The target is a histidine kinase from Alphaproteobacteria, possibly just one domain of it.

Target sequence: MIDWARIAELQQDIGAEDFAELTALFLEEVEGVLDTLSDTARPEALAEQFHFLKGSALNIGFRRLAELCALAEHVAISGQPCGAPIARLRKAYAESKALFLSSEGRRALAG

Starting minibinder sequence: SKALRRNQRERRTLRRAVAAVKGVQGEPTQEDLEAIYEEAAGGYLAEAEEQGAGDETEQILDFLQFLYIIIRELLLIKRRRYRAQ

A model of the two together, with the target as the first chain:
């Protein structure tokens, strides 16, 4: 689900205060793109959105989300329907966000 | 291993970029973003070439995109803090 070792490395390298604010910006941006996803959009537009989401998820260590974004990008490039991929992305994001913001997740980062 | 060397290369590059962002005087500008990114990306590419990472093209491009986004966002945070003083 989440690559906690990667997140800890990023927090160490960036600094805790900057990392906290960076993650807030990350969540806002990802949510904005997720809200605009439509299975009736052009395949090229969906592929670009999935590629952006993949890069954003890798940035913050949302490993499962990044994997699903890569699969969704492939589906879009292949011209196949993206409704199920979109639903899976939204669910994985919600689960990852909840875990990331939980007291247990915050303590892992504080470590 | 290749994966370990790549991770270390990425971390060194990120640390130097973060230090460069912190060293910006006054209100951050678009020129600061471009200068910091170009130096960090150039250093990363030089290290990757020295380490013989010719088969890591996709990973290199993914990291460079990540690096740009991080530098941009850190400068945006710094600019917002500057304007709030």
């Amino acid at each position: 689900m989440i690559d906690w070792a990667r997140i800890a490395e990023l927090q160490q390298d960036i600094g805790a205060e900057d990392f906290a604010e960076l993650t807030a910006l990350f969540l806002e941006e990802v949510e904005g793109v997720l809200d605009t996803l439509s299975d009736t959009a052009r395949p090229e537009a969906l592929a670009e959105q999935f590629h952006f989401l993949k890069g954003s998820a890798l940035n913050i260590g949302f490993r499962r989300l990044a994997e699903l974004c890569a699969l969704a990008e492939h589906v879009a490039i292949s011209g196949q329907p993206c409704g199920a991929p979109i639903a899976r992305l939204r669910k994985a994001y919600a689960e990852s966000k909840a875990l990331f913001l939980s007291s247990e997740g915050r303590r892992a980062l504080a470590g | 291993s290749k994966a370990l060397r790549r991770n270390q290369r990425e971390r060194r590059t990120l640390r130097r970029a973060v230090a460069a962002v912190k060293g910006v005087q006054g209100e951050p500008t678009q020129e600061d973003l471009e200068a910091i990114y170009e130096e960090a990306a150039g250093g990363y590419l030089a290290e990757a070439e020295e380490q013989g990472a010719g088969d890591e093209t996709e990973q290199i491009l993914d990291f460079l995109q990540f690096l740009y986004i991080i530098i941009r966002e850190l400068l945006l945070i710094k600019r917002r803090r500057y304007r709030a003083q």

All the structures and binding effects described here are computed, and none has been measured.

The first design is N7I+E10Y, in the binder's helix 1. N7 only grazes the target's R6 and E9, while E10 forms a salt bridge with that arginine. If the pair is introduced, binding is predicted to weaken. Neither new side chain finds a steady contact, so a charge pair has probably been given up for nothing.

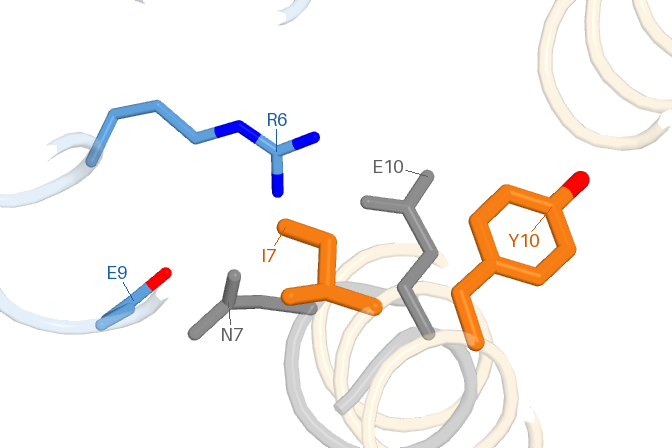
N7I+E10Y near the target's R6 and E9, with old side chains in gray, new ones in orange and target residues in blue. Only one of the repeated predictions is pictured each time, with dashes for its possible hydrogen bonds; the description keeps to bonds found in a majority of the models.

E10K+L74D changes the same glutamate along with L74, which rests against the target's D18 from helix 3. With these substitutions, the binder is expected to hold the target far less firmly. No reliable pose emerges. Each puts like charges together, lysine by the target's R6 and aspartate by its D18, so either could be responsible.

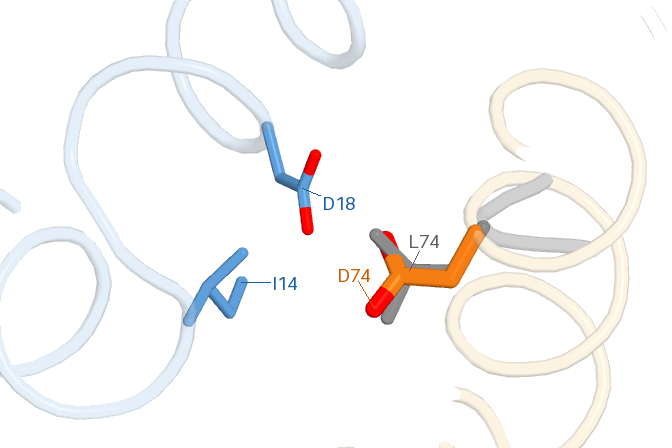
L74D laid onto the earlier design's pose, beside the target's I14 and D18.

In E10M+R11Y, the neighboring arginine changes too. R11 forms salt bridges with the target's E9 and D13 and a hydrogen bond to its Q12. When the pair enters the starting design, predicted binding falls sharply. The complex cannot be modelled with confidence, perhaps because uncharged side chains cannot sustain the salt bridges at this end of helix 1.

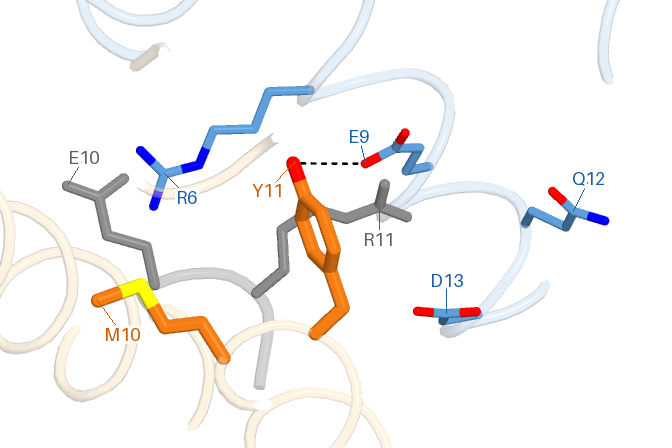
E10M+R11Y with the target's R6, E9, Q12 and D13.

N7F+I77F replaces the lightly engaged N7 and an isoleucine that sits against the target's E21, L22 and L25. This variant is predicted to bind much less tightly than the starting design. Its placement is uncertain. I suspect the ring is too bulky for the space I77 fills, though N7F could contribute.

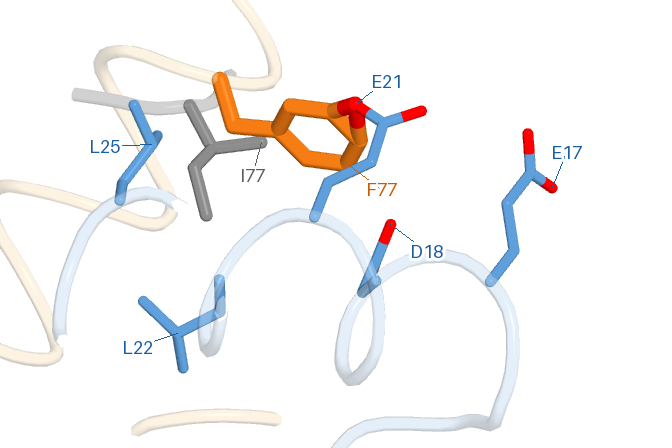
I77F among the target's E17, D18, E21, L22 and L25.

Next is R15V+R81I. R15 pairs with the target's D13, and R81 with its acidic cluster of E17, D18 and E21. Here the prediction is much worse binding. There is no trustworthy pose to inspect, but removing positive charge opposite both acidic patches at once is a plausible cause.

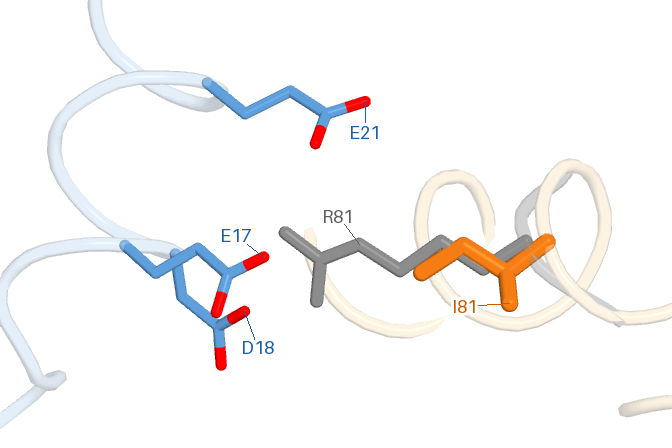
R81I laid onto the earlier design's pose, near the target's E17, D18 and E21.

L14F+E58D alters a leucine lying on the target's D13 and I14 and a glutamate that brushes its K54. The variant shows essentially unchanged binding in the prediction. F14 packs against the target's L10 instead, D58 has no steady partner, and the binder's D62 gains a backbone hydrogen bond to the target's N59. These exchanges seem to balance, and the starting design stays.

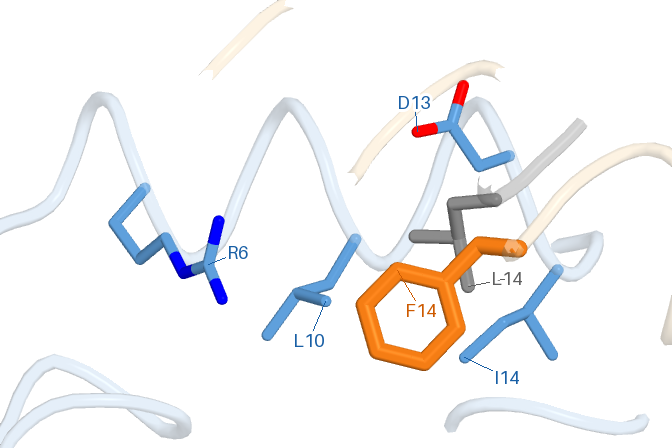
L14F with the target's R6, L10, D13 and I14.

V18W+F66L changes V18, which touches the target's I14, and F66, which lies against its L10 and N59. If both are introduced, binding is expected to weaken greatly. The model settles on no convincing arrangement. Tryptophan may crowd a site suited to valine, leucine may underfill the ring's place, or both.

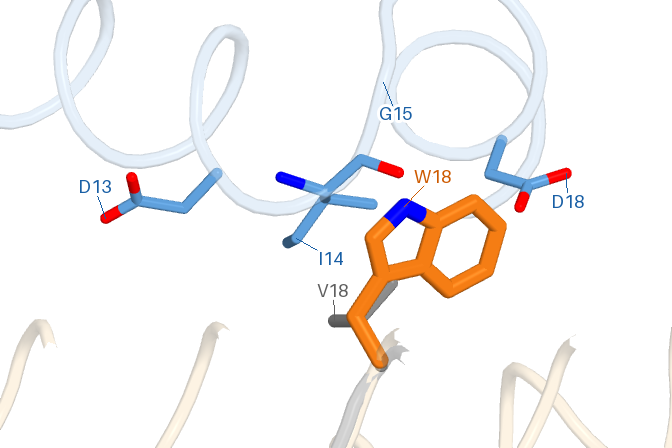
V18W laid onto the earlier design's pose, by the target's D13, I14, G15 and D18.

In L4R+E73D, L4 has no steady target contact, while E73 packs on the target's L22, close to the like charge of its E29. With this pair, the binder is predicted to hold the target more firmly, and it becomes the best design so far. R4 makes no steady contact either. D73 touches the target's L22 and L25 but remains near E29, and the binder's R81 loses its bridge to the target's E17. These contacts do not clearly explain the gain.

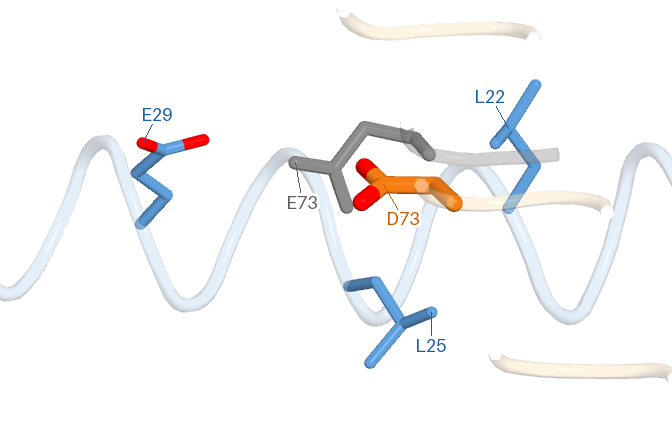
E73D beside the target's L22, L25 and E29.

On that background comes N7R+Q59E. N7 skims the target's E9, and Q59 has no regular partner. When these are introduced, computed binding is left about the same, and neither is kept. R7 forms a salt bridge with the target's E9 and R81 recovers its own with E17, while the binder's L76 slips off the target's L25. Extra exposed charge pairs may be worth little, since water competes for them.

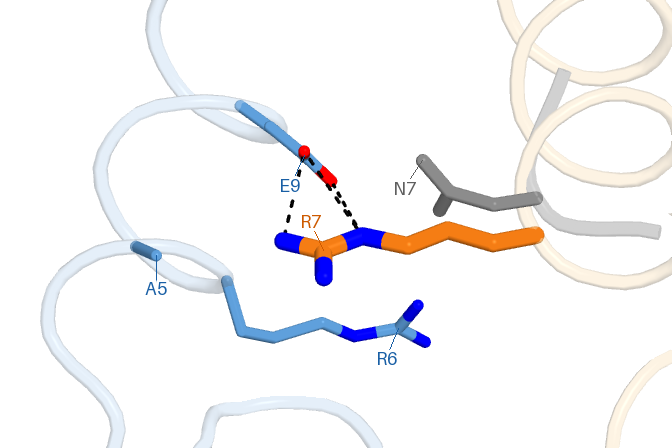
N7R with the target's A5, R6 and E9.

L14I+Q65R revisits the leucine on the target's D13 and I14 and replaces a glutamine that just reaches its F52. This variant is predicted to bind more tightly than the best design so far, and both substitutions carry forward. R65 packs on the target's F52, whereas the binder's I14 only brushes the target, and its D73 and L76 lose some packing. A long arginine against an aromatic ring is a plausible source of the gain, but it is not tested alone.

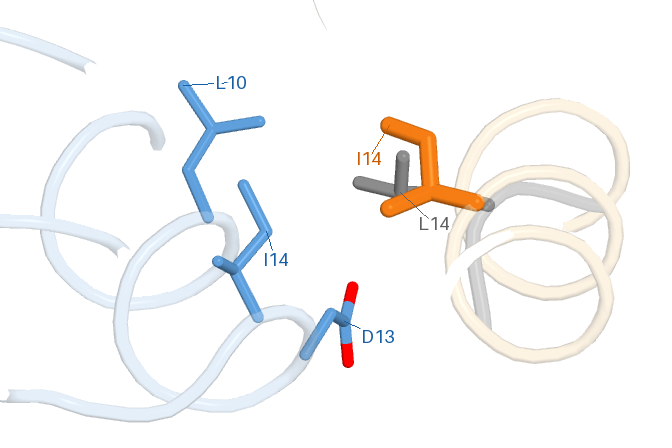
L14I near the target's L10, D13 and I14.

Then comes D73R+R81K. D73 now rests on the target's L25, and R81 bridges to its D18 and E21. The prediction this time is poorer binding. R73 packs on the target's L22 and L25 and pairs with its E29, while K81 reaches the whole acidic cluster. The contacts look favorable and do not account for the loss.

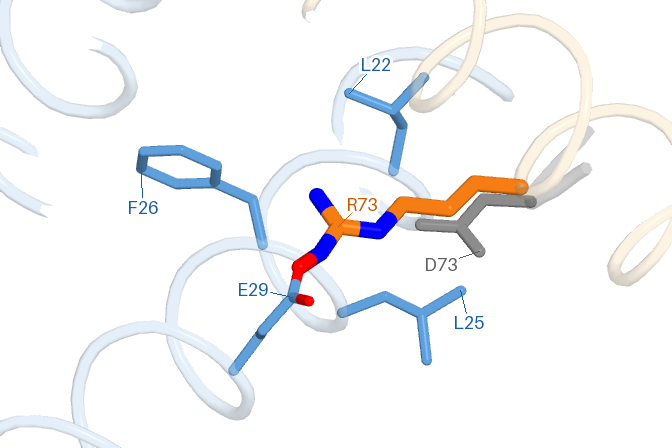
D73R with the target's L22, L25, F26 and E29.

E10I+R81K combines the same lysine substitution with a change to the glutamate that pairs with the target's R6. This variant shows weaker predicted binding. K81 again reaches the target's E17, D18 and E21, but I10 has no steady contact. The lost bridge to R6 is a likely cost, although R81K, common to this design and the previous one, may share the blame.

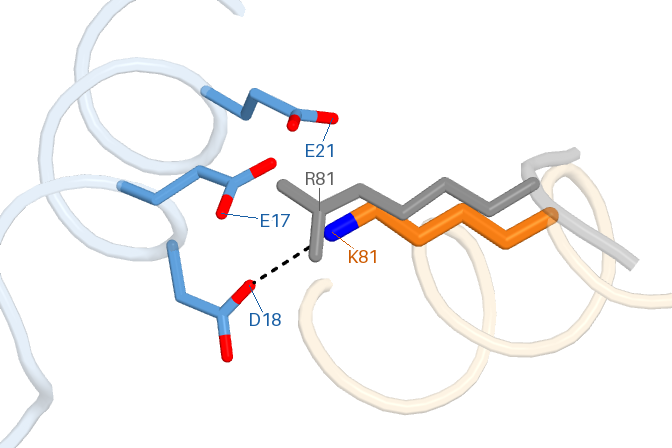
R81K facing the target's E17, D18 and E21.

D73L+R80K replaces the aspartate on the target's L25 and an arginine that grazes the same leucine. If these are introduced, binding is predicted to improve, making this the best design so far. L73 nestles against the target's L22, L25 and F26, and K80 pairs with its E21. Elsewhere, the binder's K22 bridges to the target's E17, and its E58 and D62 engage the target's H51. Leucine probably suits this hydrophobic patch better than a charged group that must shed water, though K80 may also help.

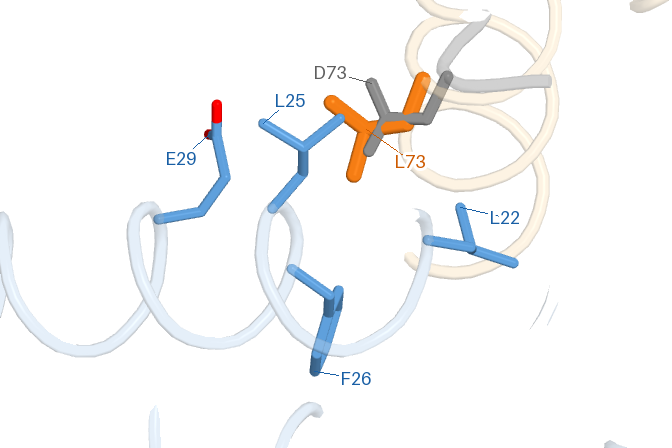
D73L against the target's L22, L25, F26 and E29.

In L74H+R81F, the leucine packs on the target's D18 and L22, while the arginine bridges to its D18 and E21 and hydrogen bonds to the backbone of E17. With these substitutions, the binder is expected to hold the target about as firmly, and they are not kept. H74 retains the packing and adds a hydrogen bond to D18, while F81 has no steady contact. The new bond may offset the loss, or R81 may matter less than its contacts suggest.

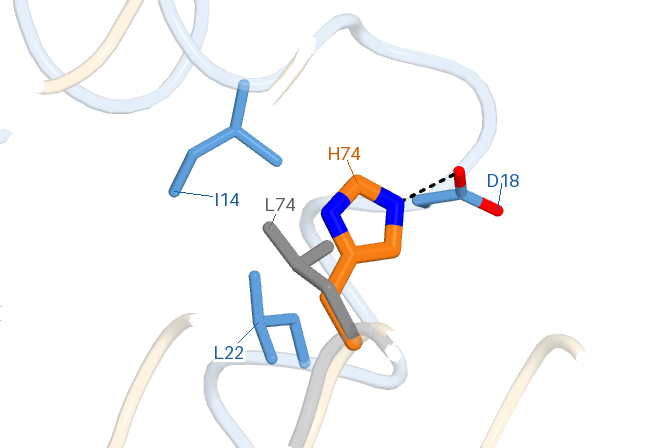
L74H with the target's I14, D18 and L22.

R15Q+F66L changes the arginine paired with the target's D13 and the ring that now contacts its L10, F26 and N59. When both enter the best design so far, modelled binding is greatly weakened. Q15 keeps a hydrogen bond to D13, but L66 touches only N59, and the binder's R11 and K22 each lose a salt bridge. Lost hydrophobic packing would fit both designs containing F66L, although both designs that replace R15 also fare very poorly.

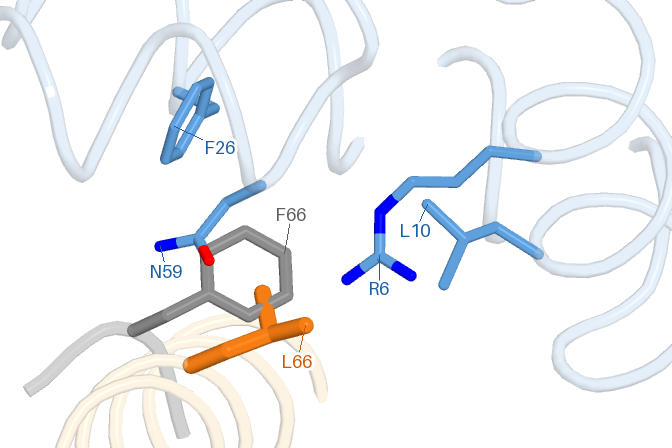
L66 in place of F66, with the target's R6, L10, F26 and N59.

R11D+D62F reverses the charge that engages the target's E9, Q12 and D13, and replaces an aspartate that hydrogen bonds to its H51 and rests on G55. This variant is expected to bind about as tightly as the best design so far, which is retained. D11 pairs with the target's R6 but sits near the like charges of E9 and D13. F62 spreads over the target's H51, K54, G55 and L58, with a backbone hydrogen bond to N59. Its broader packing may compensate for the poorer charge match at position 11.

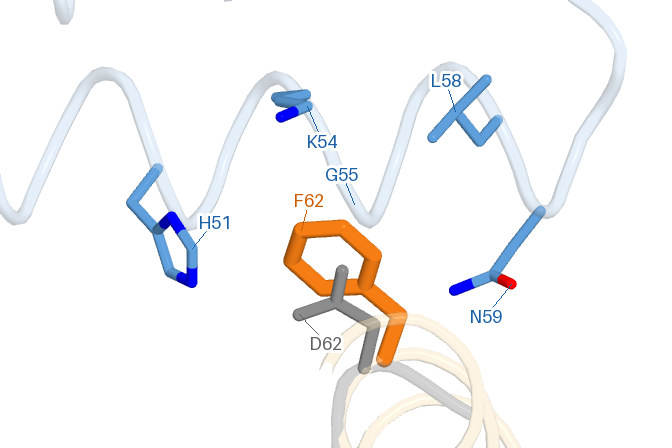
D62F among the target's H51, K54, G55, L58 and N59.

The best design overall carries L4R+L14I+Q65R+E73L+R80K, with position 73 reached by way of aspartate. It is predicted to bind far better than the start, and its interface is modelled with confidence.

Final sequence: SKARRRNQRERRTIRRAVAAVKGVQGEPTQEDLEAIYEEAAGGYLAEAEEQGAGDETEQILDFLRFLYIIIRLLLLIKRKRYRAQ

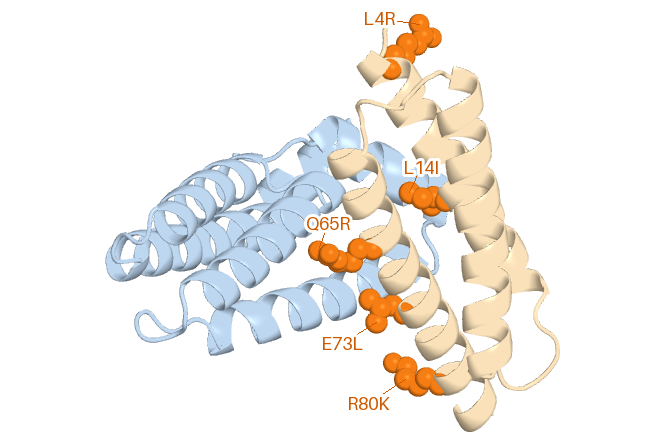
The whole final complex, with the target in pale blue, the binder in pale orange and side chains that differ from the start as orange spheres.

The predictions favor a hydrophobic face on binder helix 3 covering the target's L10, L22, L25, F26 and F52. That means an aromatic ring at 66, aliphatic side chains at 69, 70, 73 and 77, and a long arginine at 65. Leucine or histidine appears acceptable at 74, and on helix 1 the compact V18 meets the target's I14.

Around that core, they favor complementary charges. The binder's E10 faces the target's R6, while its R11 and R15 meet the target's E9 and D13. Its K22, K80 and R81 line the target's E17, D18 and E21, and its R72 pairs with the target's E29. Near the target's H51 and K54, the binder's E58 and D62 make polar contacts, though a ring also seems to fit at 62. Positions 11 and 81 can lose their positive charge without a net predicted cost alongside certain other changes.

Since every substitution comes paired, the cautions are inferences: avoid replacing the binder's E10 or R15, shrinking F66, putting large rings at 18 or 77, or placing an acid at 74. Added salt bridges do not reliably improve predicted binding, and fitting the hydrophobic patch looks more promising.